# Side-chain substitutions in a minibinder for a Hyphomicrobiales response regulator

The target was a response regulator from Hyphomicrobiales.

Target sequence: MTSFGPPATSANGSDTGAADRAGRAAGGGRPTRILIVEDEYLIALDVENRLLDAGFEVIGIAVTASEAISMAVSGSPDLAIMDIRLADRTDGVQAAIELFAMLGVRSIFASAHADDRTRERAAAASPIGWLQKPYSAEALINLIRQHLE

Starting binder sequence: QLSEEYRNFAAFYREGNPYALFYNHFRRRRRLFSPEDVAEIEEVFAYIRELEAGPITEETMEELYLAYQRLIVLLRRQ

The two are predicted to dock like this:
């Protein structure tokens, strides 16, 4: 076998093509659509940037429970990243319960502290998972990908 | 006498300048804003660039905090 003809040129495109599709949903379909529910806007923008870099779509950033519900109704996200504490004293657990009950949208919860009572209440939202703040973008992305597989 | 919000901002800023996060968010959503809001947002970005071109003192950090807070208000208007 003397296949010395293959030019190095075939390797020119393969590296970049695969990298460009990282983070996309299986089957080459549309990107997974994510709602971020977080009242600290700097945190929300950082999470958005990391999710976009991973190939996900971000439909919006909600800072209150009512915004989260409104955006979910209009934007039809596949899942939400839900901070337990939100602006205007609204309850992220209750918001997630409503998103699931009304729209079938499940949430990944982010919390600095979640006691047993909070976790028990959150079960009604059928959570995808839990992240303790501060969490890495890698941990979040891995959790999303595990859920999607 | 600085607020907890300011201290959190300053800590975040020192770990990584948030300019690109805000600017890229604005750029992706530019068509959703009125021309008046676009002009106002661009003026705030220009002011931030001016502050960041010089040394970051306590006074300029306070000014940066206020400018980024203004961006949050404007970016949520869409």
């Amino acid at each position: 076998m003397t296949s010395f003809g293959p030019p190095a040129t075939s390797a020119n495109g393969s590296d970049t093509g695969a990298a460009d599709r990282a983070g996309r949903a299986a089957g080459g379909g549309r990107p997974t659509r994510i709602l971020i529910v977080e009242d600290e806007y700097l945190i929300a923008l950082d999470v958005e940037n990391r999710l976009l870099d991973a190939g996900f779509e971000v439909i919006g950033i909600a800072v209150t429970a009512s915004e989260a519900i409104s955006m979910a109704v209009s934007g039809s996200p596949d899942l939400a990243i839900m901070d337990i504490r939100l602006a205007d004293r609204t309850d992220g657990v209750q918001a997630a319960i409503e998103l699931f009950a009304m729209l079938g949208v499940r949430s990944i919860f982010a919390s600095a502290h979640a006691d047993d009572r909070t976790r028990e209440r959150a079960a009604a939202a059928s959570p995808i998972g839990w992240l303790q703040k501060p969490y890495s973008a890698e941990a979040l992305i891995n959790l999303i990908r595990q859920h999607l597989e | 006498q600085l607020s907890e919000e300011y201290r959190n901002f300053a800590a975040f800023y020192r770990e990584g300048n948030p300019y690109a996060l805000f600017y890229n968010h604005f750029r992706r959503r530019r068509r959703l804003f009125s021309p008046e809001d676009v002009a106002e947002i661009e003026e705030v970005f220009a002011y931030i660039r001016e502050l960041e071109a010089g040394p970051i003192t306590e006074e300029t950090m306070e000014e940066l905090y206020l400018a980024y807070q203004r961006l949050i208000v404007l970016l949520r208007r869409q």

All structures and binding effects described here were inferred by computation rather than measured.

## 1. L21W, R29K and I72K

The predicted effect of L21W, R29K and I72K on binding was strongly negative. In the parent sequence, L21 on helix 2 lay against target L45, D46 and N49, R29 grazed target I59, and I72 on helix 4 met target Y41. The variant could not be placed reliably. Tryptophan may have crowded the leucine's site, or lysine may have been a poor partner for the tyrosine ring.

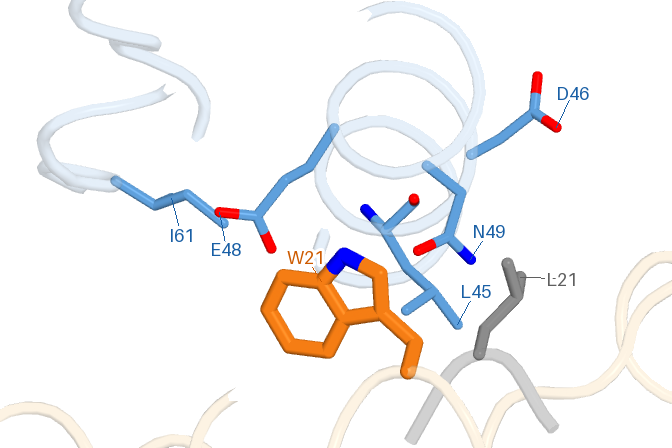
L21W, with the old side chain gray, the new one orange, and target L45, D46, E48, N49 and I61 blue. Here and below, any dashes link polar atoms that lie close in one sampled model; the text counts only contacts that most of the models share.

## 2. F12L, F22I and H25V

After F12L, F22I and H25V, predicted binding was greatly reduced. Position 12, on helix 1, left target L42 for target F4 as the binder moved. On helix 2, I22 kept target L42 but lost L45, while V25 retained target L45 without histidine's hydrogen bond to E48. The smaller side chains probably covered the two leucines less completely.

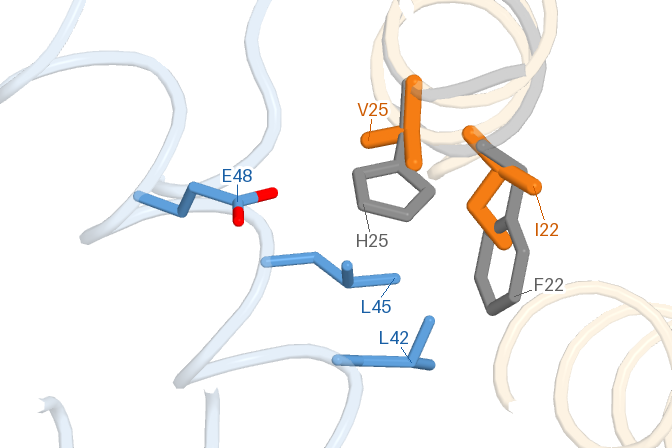
H25V and F22I near target L42, L45 and E48, with the old binder laid onto the new pose.

## 3. N8R and S34A

Introducing N8R and S34A left the predicted affinity essentially unchanged. Neither original residue had a lasting target contact. The binder repositioned and R8 on helix 1 brushed target E40, while A34, in a loop, made no steady contact. Neither substitution was retained.

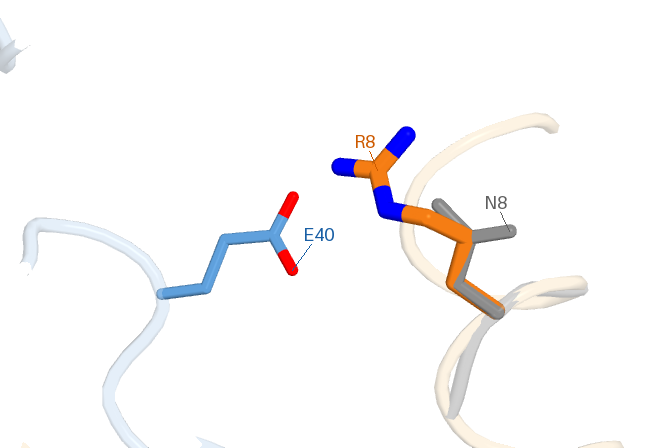
N8R beside target E40, with the old binder laid onto the new pose.

## 4. L21H and R28Y

Relative to the parent sequence, L21H and R28Y made the modelled interaction much weaker. H21 kept the leucine's neighbours and added hydrogen bonds to target D46 and, through backbone, N49. Y28 on helix 2 still met target L52 but lacked arginine's salt bridge to E48. New hydrogen bonds also formed elsewhere in the altered pose, yet these may not have repaid the lost charge pair and the cost of burying a polar ring.

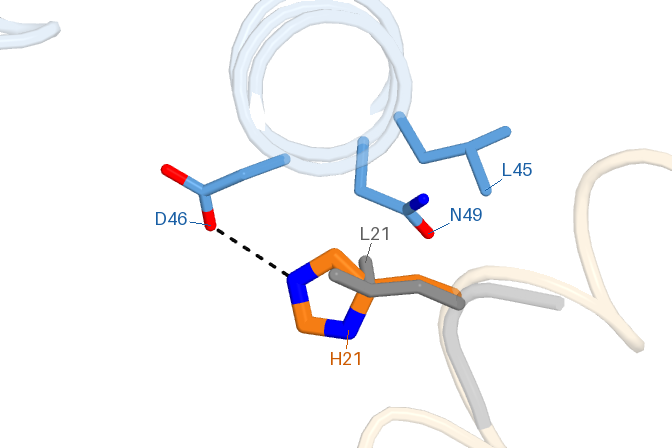
L21H with target L45, D46 and N49.

## 5. F9W, R29H and R76Y

F9W, R29H and R76Y had a strongly negative effect on computed binding, and no dependable complex emerged. F9 on helix 1 had rested on target L42, and R29 had only skimmed target I59. R76 on helix 4 had lain along target Y41 and V63 and formed a salt bridge with E67. Tyrosine could not supply that positive charge, a plausible contributor to the loss.

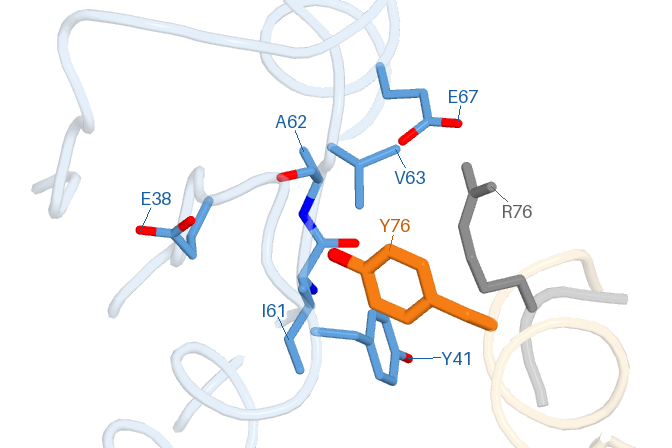
R76Y near target Y41, V63 and E67, with the variant laid onto the earlier design's pose.

## 6. F12M, L21H and R76K

Predicted binding fell sharply after F12M, L21H and R76K, and the binder's placement became uncertain. The substitutions removed an aromatic ring from target L42, put a polar ring where leucine had met target L45, and shortened the side chain that had reached target E67. Keeping a positive charge at position 76 was not sufficient in this combination.

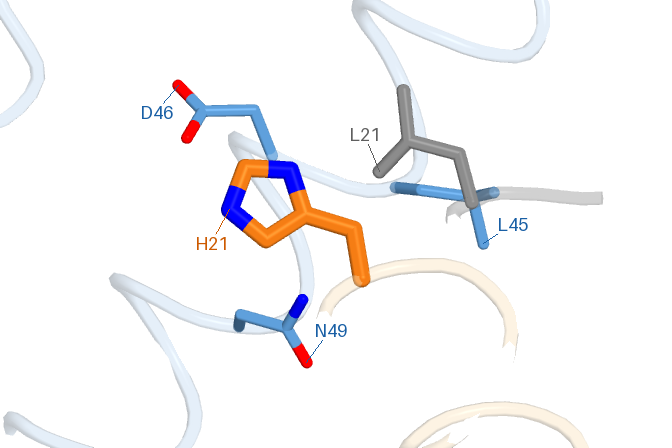
L21H near target L45, D46 and N49.

## 7. F9Q and R28M

Introducing F9Q and R28M greatly decreased the predicted affinity. Q9 only skimmed target L42, where phenylalanine had sat firmly. M28 preserved the contact with target L52 but could not form a salt bridge with E48. The binder settled differently and R29 found the backbone of target V58, apparently too little to replace the nonpolar and ionic contacts.

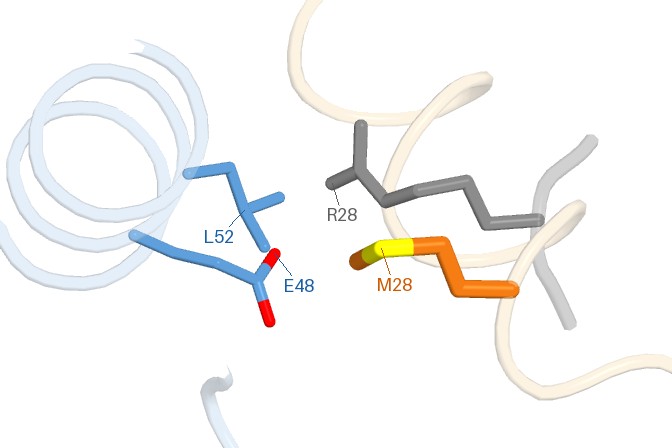
R28M with target E48 and L52.

## 8. F12H and F22L

Compared with the parent sequence, F12H and F22L made the computed interaction much weaker. H12 lost target L42, although L22 still reached both L42 and L45. As the binder moved, I72 gained target L42 and R28 a hydrogen bond to target N49, but F9 left L42, L21 left N49, and R28 lost its salt bridge to target E48. The two phenylalanines may therefore have helped to seat their neighbours.

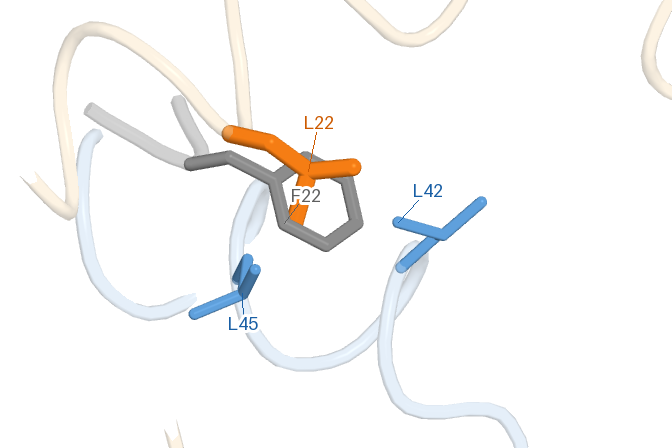
F22L with target L42 and L45.

## 9. F9W, P18S and R28Y

The predicted effect of F9W, P18S and R28Y was negative, though more moderately so. W9 maintained contact with target L42, whereas S18 on helix 2 lost the contact that proline had made there. Y28 again kept target L52 without the E48 salt bridge. Either loss could have contributed, despite new hydrogen bonds from binder N24 and R29.

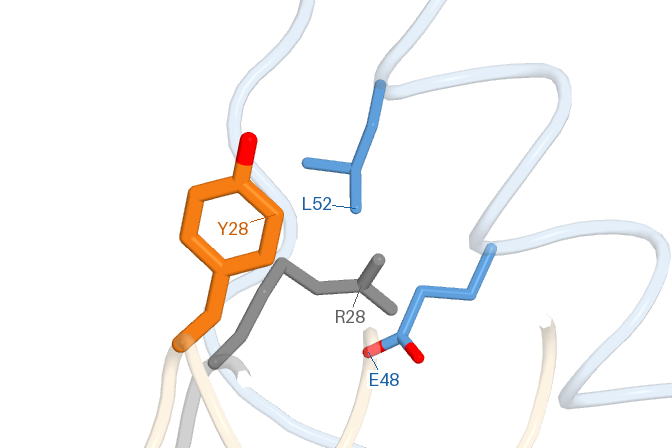
R28Y with target E48 and L52.

## 10. L21A, F22M and H25F

Modelled binding was greatly reduced after L21A, F22M and H25F, with no trustworthy arrangement of the complex. All three parent residues had converged on target L45 from helix 2. Alanine offered less nonpolar surface, methionine replaced a rigid ring with a flexible chain, and phenylalanine could not hydrogen-bond to target E48. Together they probably dismantled the centre of the interface.

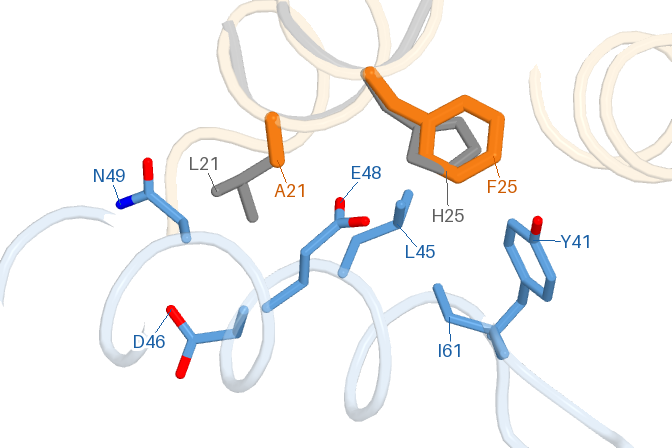
H25F and L21A near target L45, D46, E48 and N49, with the variant laid onto the earlier design's pose.

## 11. L2E, F12T and H25R

Introducing L2E, F12T and H25R markedly decreased the computed affinity. Position 2 had no steady contact before or after, and T12 still touched target L42. In an altered pose, R25 lay along target Y41, L45 and I61, hydrogen-bonded to Y41 and formed a salt bridge with E48. These seemingly favorable contacts did not explain the decline; losing the large ring at position 12 was one possible cause.

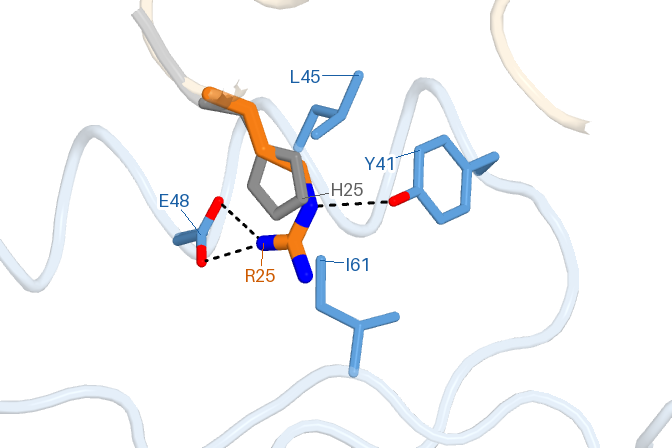
H25R with target Y41, L45, E48 and I61.

## 12. N8R, G16H and P18V

Relative to the parent sequence, N8R, G16H and P18V made the predicted interaction stronger. R8 had no lasting contact, H16 in the loop before helix 2 newly grazed target D46, and V18 touched target L42 more lightly than proline had. Such faint contacts did not account for the gain. Replacing glycine and proline may have adjusted the backbone, and the binder did sit differently. All three substitutions entered the new parent sequence.

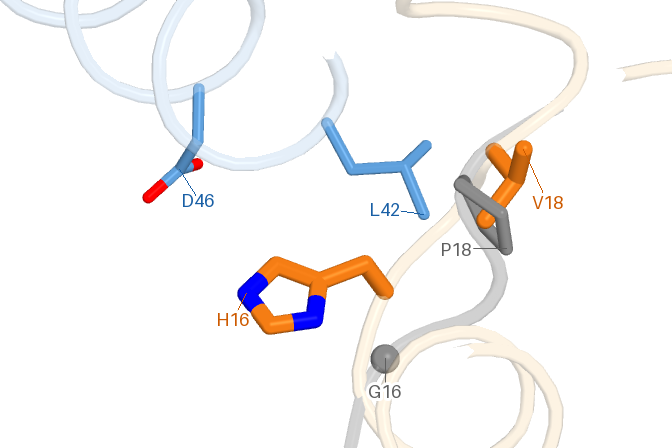
P18V and G16H with target L42 and D46.

## 13. F12K and L21T

F12K and L21T had a strongly negative effect on predicted binding. K12 reached target I43 as well as L42, and T21 met target L42, L45 and D46, with a backbone hydrogen bond to N49. Binder R8 also gained a salt bridge to target E40. The added contacts did not explain the result, but both new side chains were more polar and probably suited the target's leucines less well.

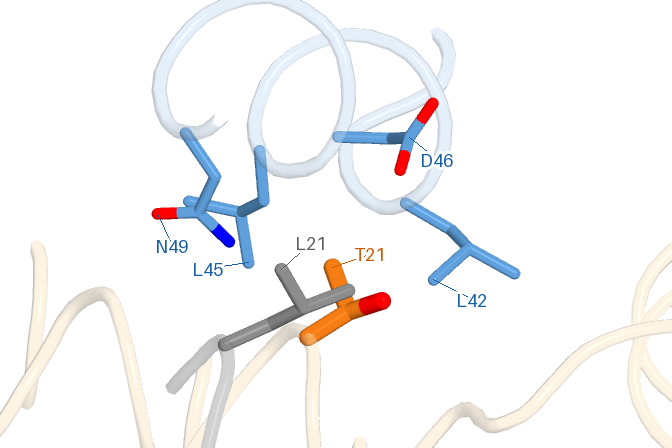
L21T with target L42, L45, D46 and N49.

## 14. R29F and F45L

Predicted binding improved after R29F and F45L. In the current parent sequence, R29 on helix 2 had formed a salt bridge with target E48 and a hydrogen bond to the backbone of V58. F29 instead lay over target I59 and G60, where glycine's lack of a side chain could accommodate a flat ring. Binder position 45, on helix 3, had no steady target contact in either form.

As the binder resettled, F22 and L75 gained target Y41, R76 left it, and H25 reached target I61. Broader nonpolar contact was a plausible source of the gain, although an indirect effect of F45L could not be excluded. Both substitutions were carried forward.

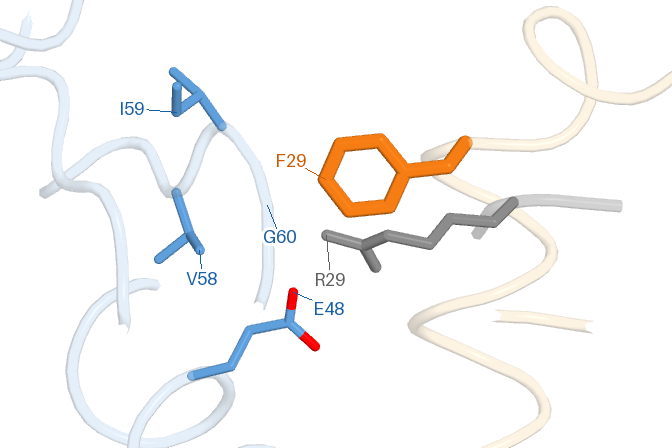
R29F with target E48, V58, I59 and G60.

## 15. H25K, R28V and I72F

Introducing H25K, R28V and I72F greatly decreased the modelled affinity. K25 formed a salt bridge with target E48 but lost histidine's contact with I61, and the short V28 scarcely reached target L52. F72 stayed against target Y41, but the binder moved, taking L75 off Y41 and F29 off target I59. The charge pair apparently could not offset the looser fit.

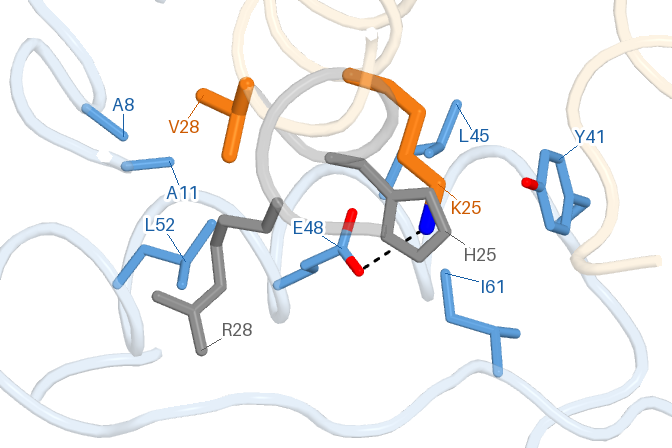
H25K and R28V near target L45, E48, L52 and I61.

## 16. R27K and I56L

Against the parent sequence, R27K and I56L made the predicted interaction neither stronger nor weaker. Both were conservative substitutions, on helix 2 and in a loop respectively, at positions without steady target contacts. Binder F9 lost its contact with target L42 at no evident cost. The parent sequence was kept.

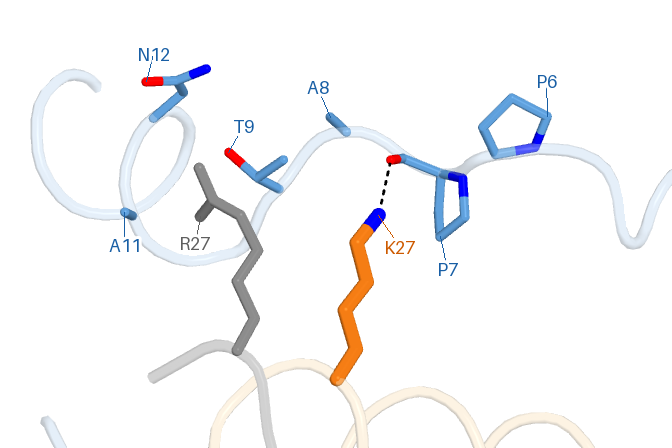
R27K near target residues P6 to T9, A11 and N12.

## What the predictions favor

The best design was variant 14, carrying N8R, G16H, P18V, R29F and F45L. Its predicted binding was far better than that of the starting binder, and its interface was modelled with confidence.

Final binder sequence: QLSEEYRRFAAFYREHNVYALFYNHFRRFRRLFSPEDVAEIEEVLAYIRELEAGPITEETMEELYLAYQRLIVLLRRQ

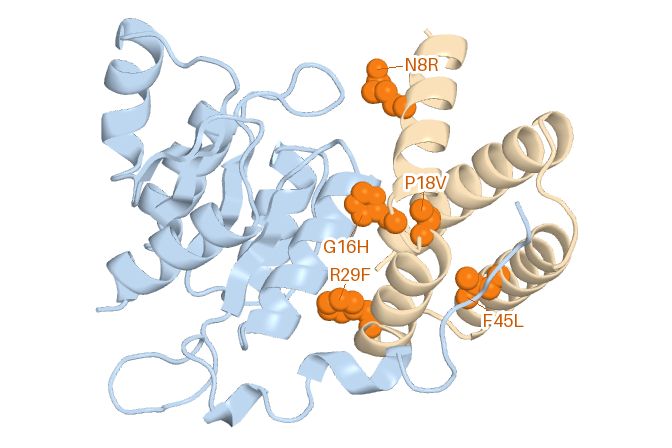
The final complex, with the target pale blue, the binder pale orange, and side chains that differ from the start as orange spheres.

The predictions favored large nonpolar side chains around target L42 and L45, supplied by binder F9, F12, L21 and F22. Histidine at binder position 25 combined contact with target L45 and I61 with a hydrogen bond to E48. Around this centre, the preferred binder had a long arginine at 28 against target L52, phenylalanine at 29 over target I59 and G60, and F22, I72 and L75 around target Y41. Binder R76 met target V63 and paired with E67. A salt bridge to target E48 appeared dispensable, since the best design had none.

The changes to avoid were smaller or more polar residues at binder positions 9, 12, 21 and 22, and replacements of H25, R28, I72 or R76. Every variant containing one was predicted to bind less well, even when it gained hydrogen bonds or salt bridges. Because substitutions were always combined, these preferences rested on recurring patterns rather than isolated effects.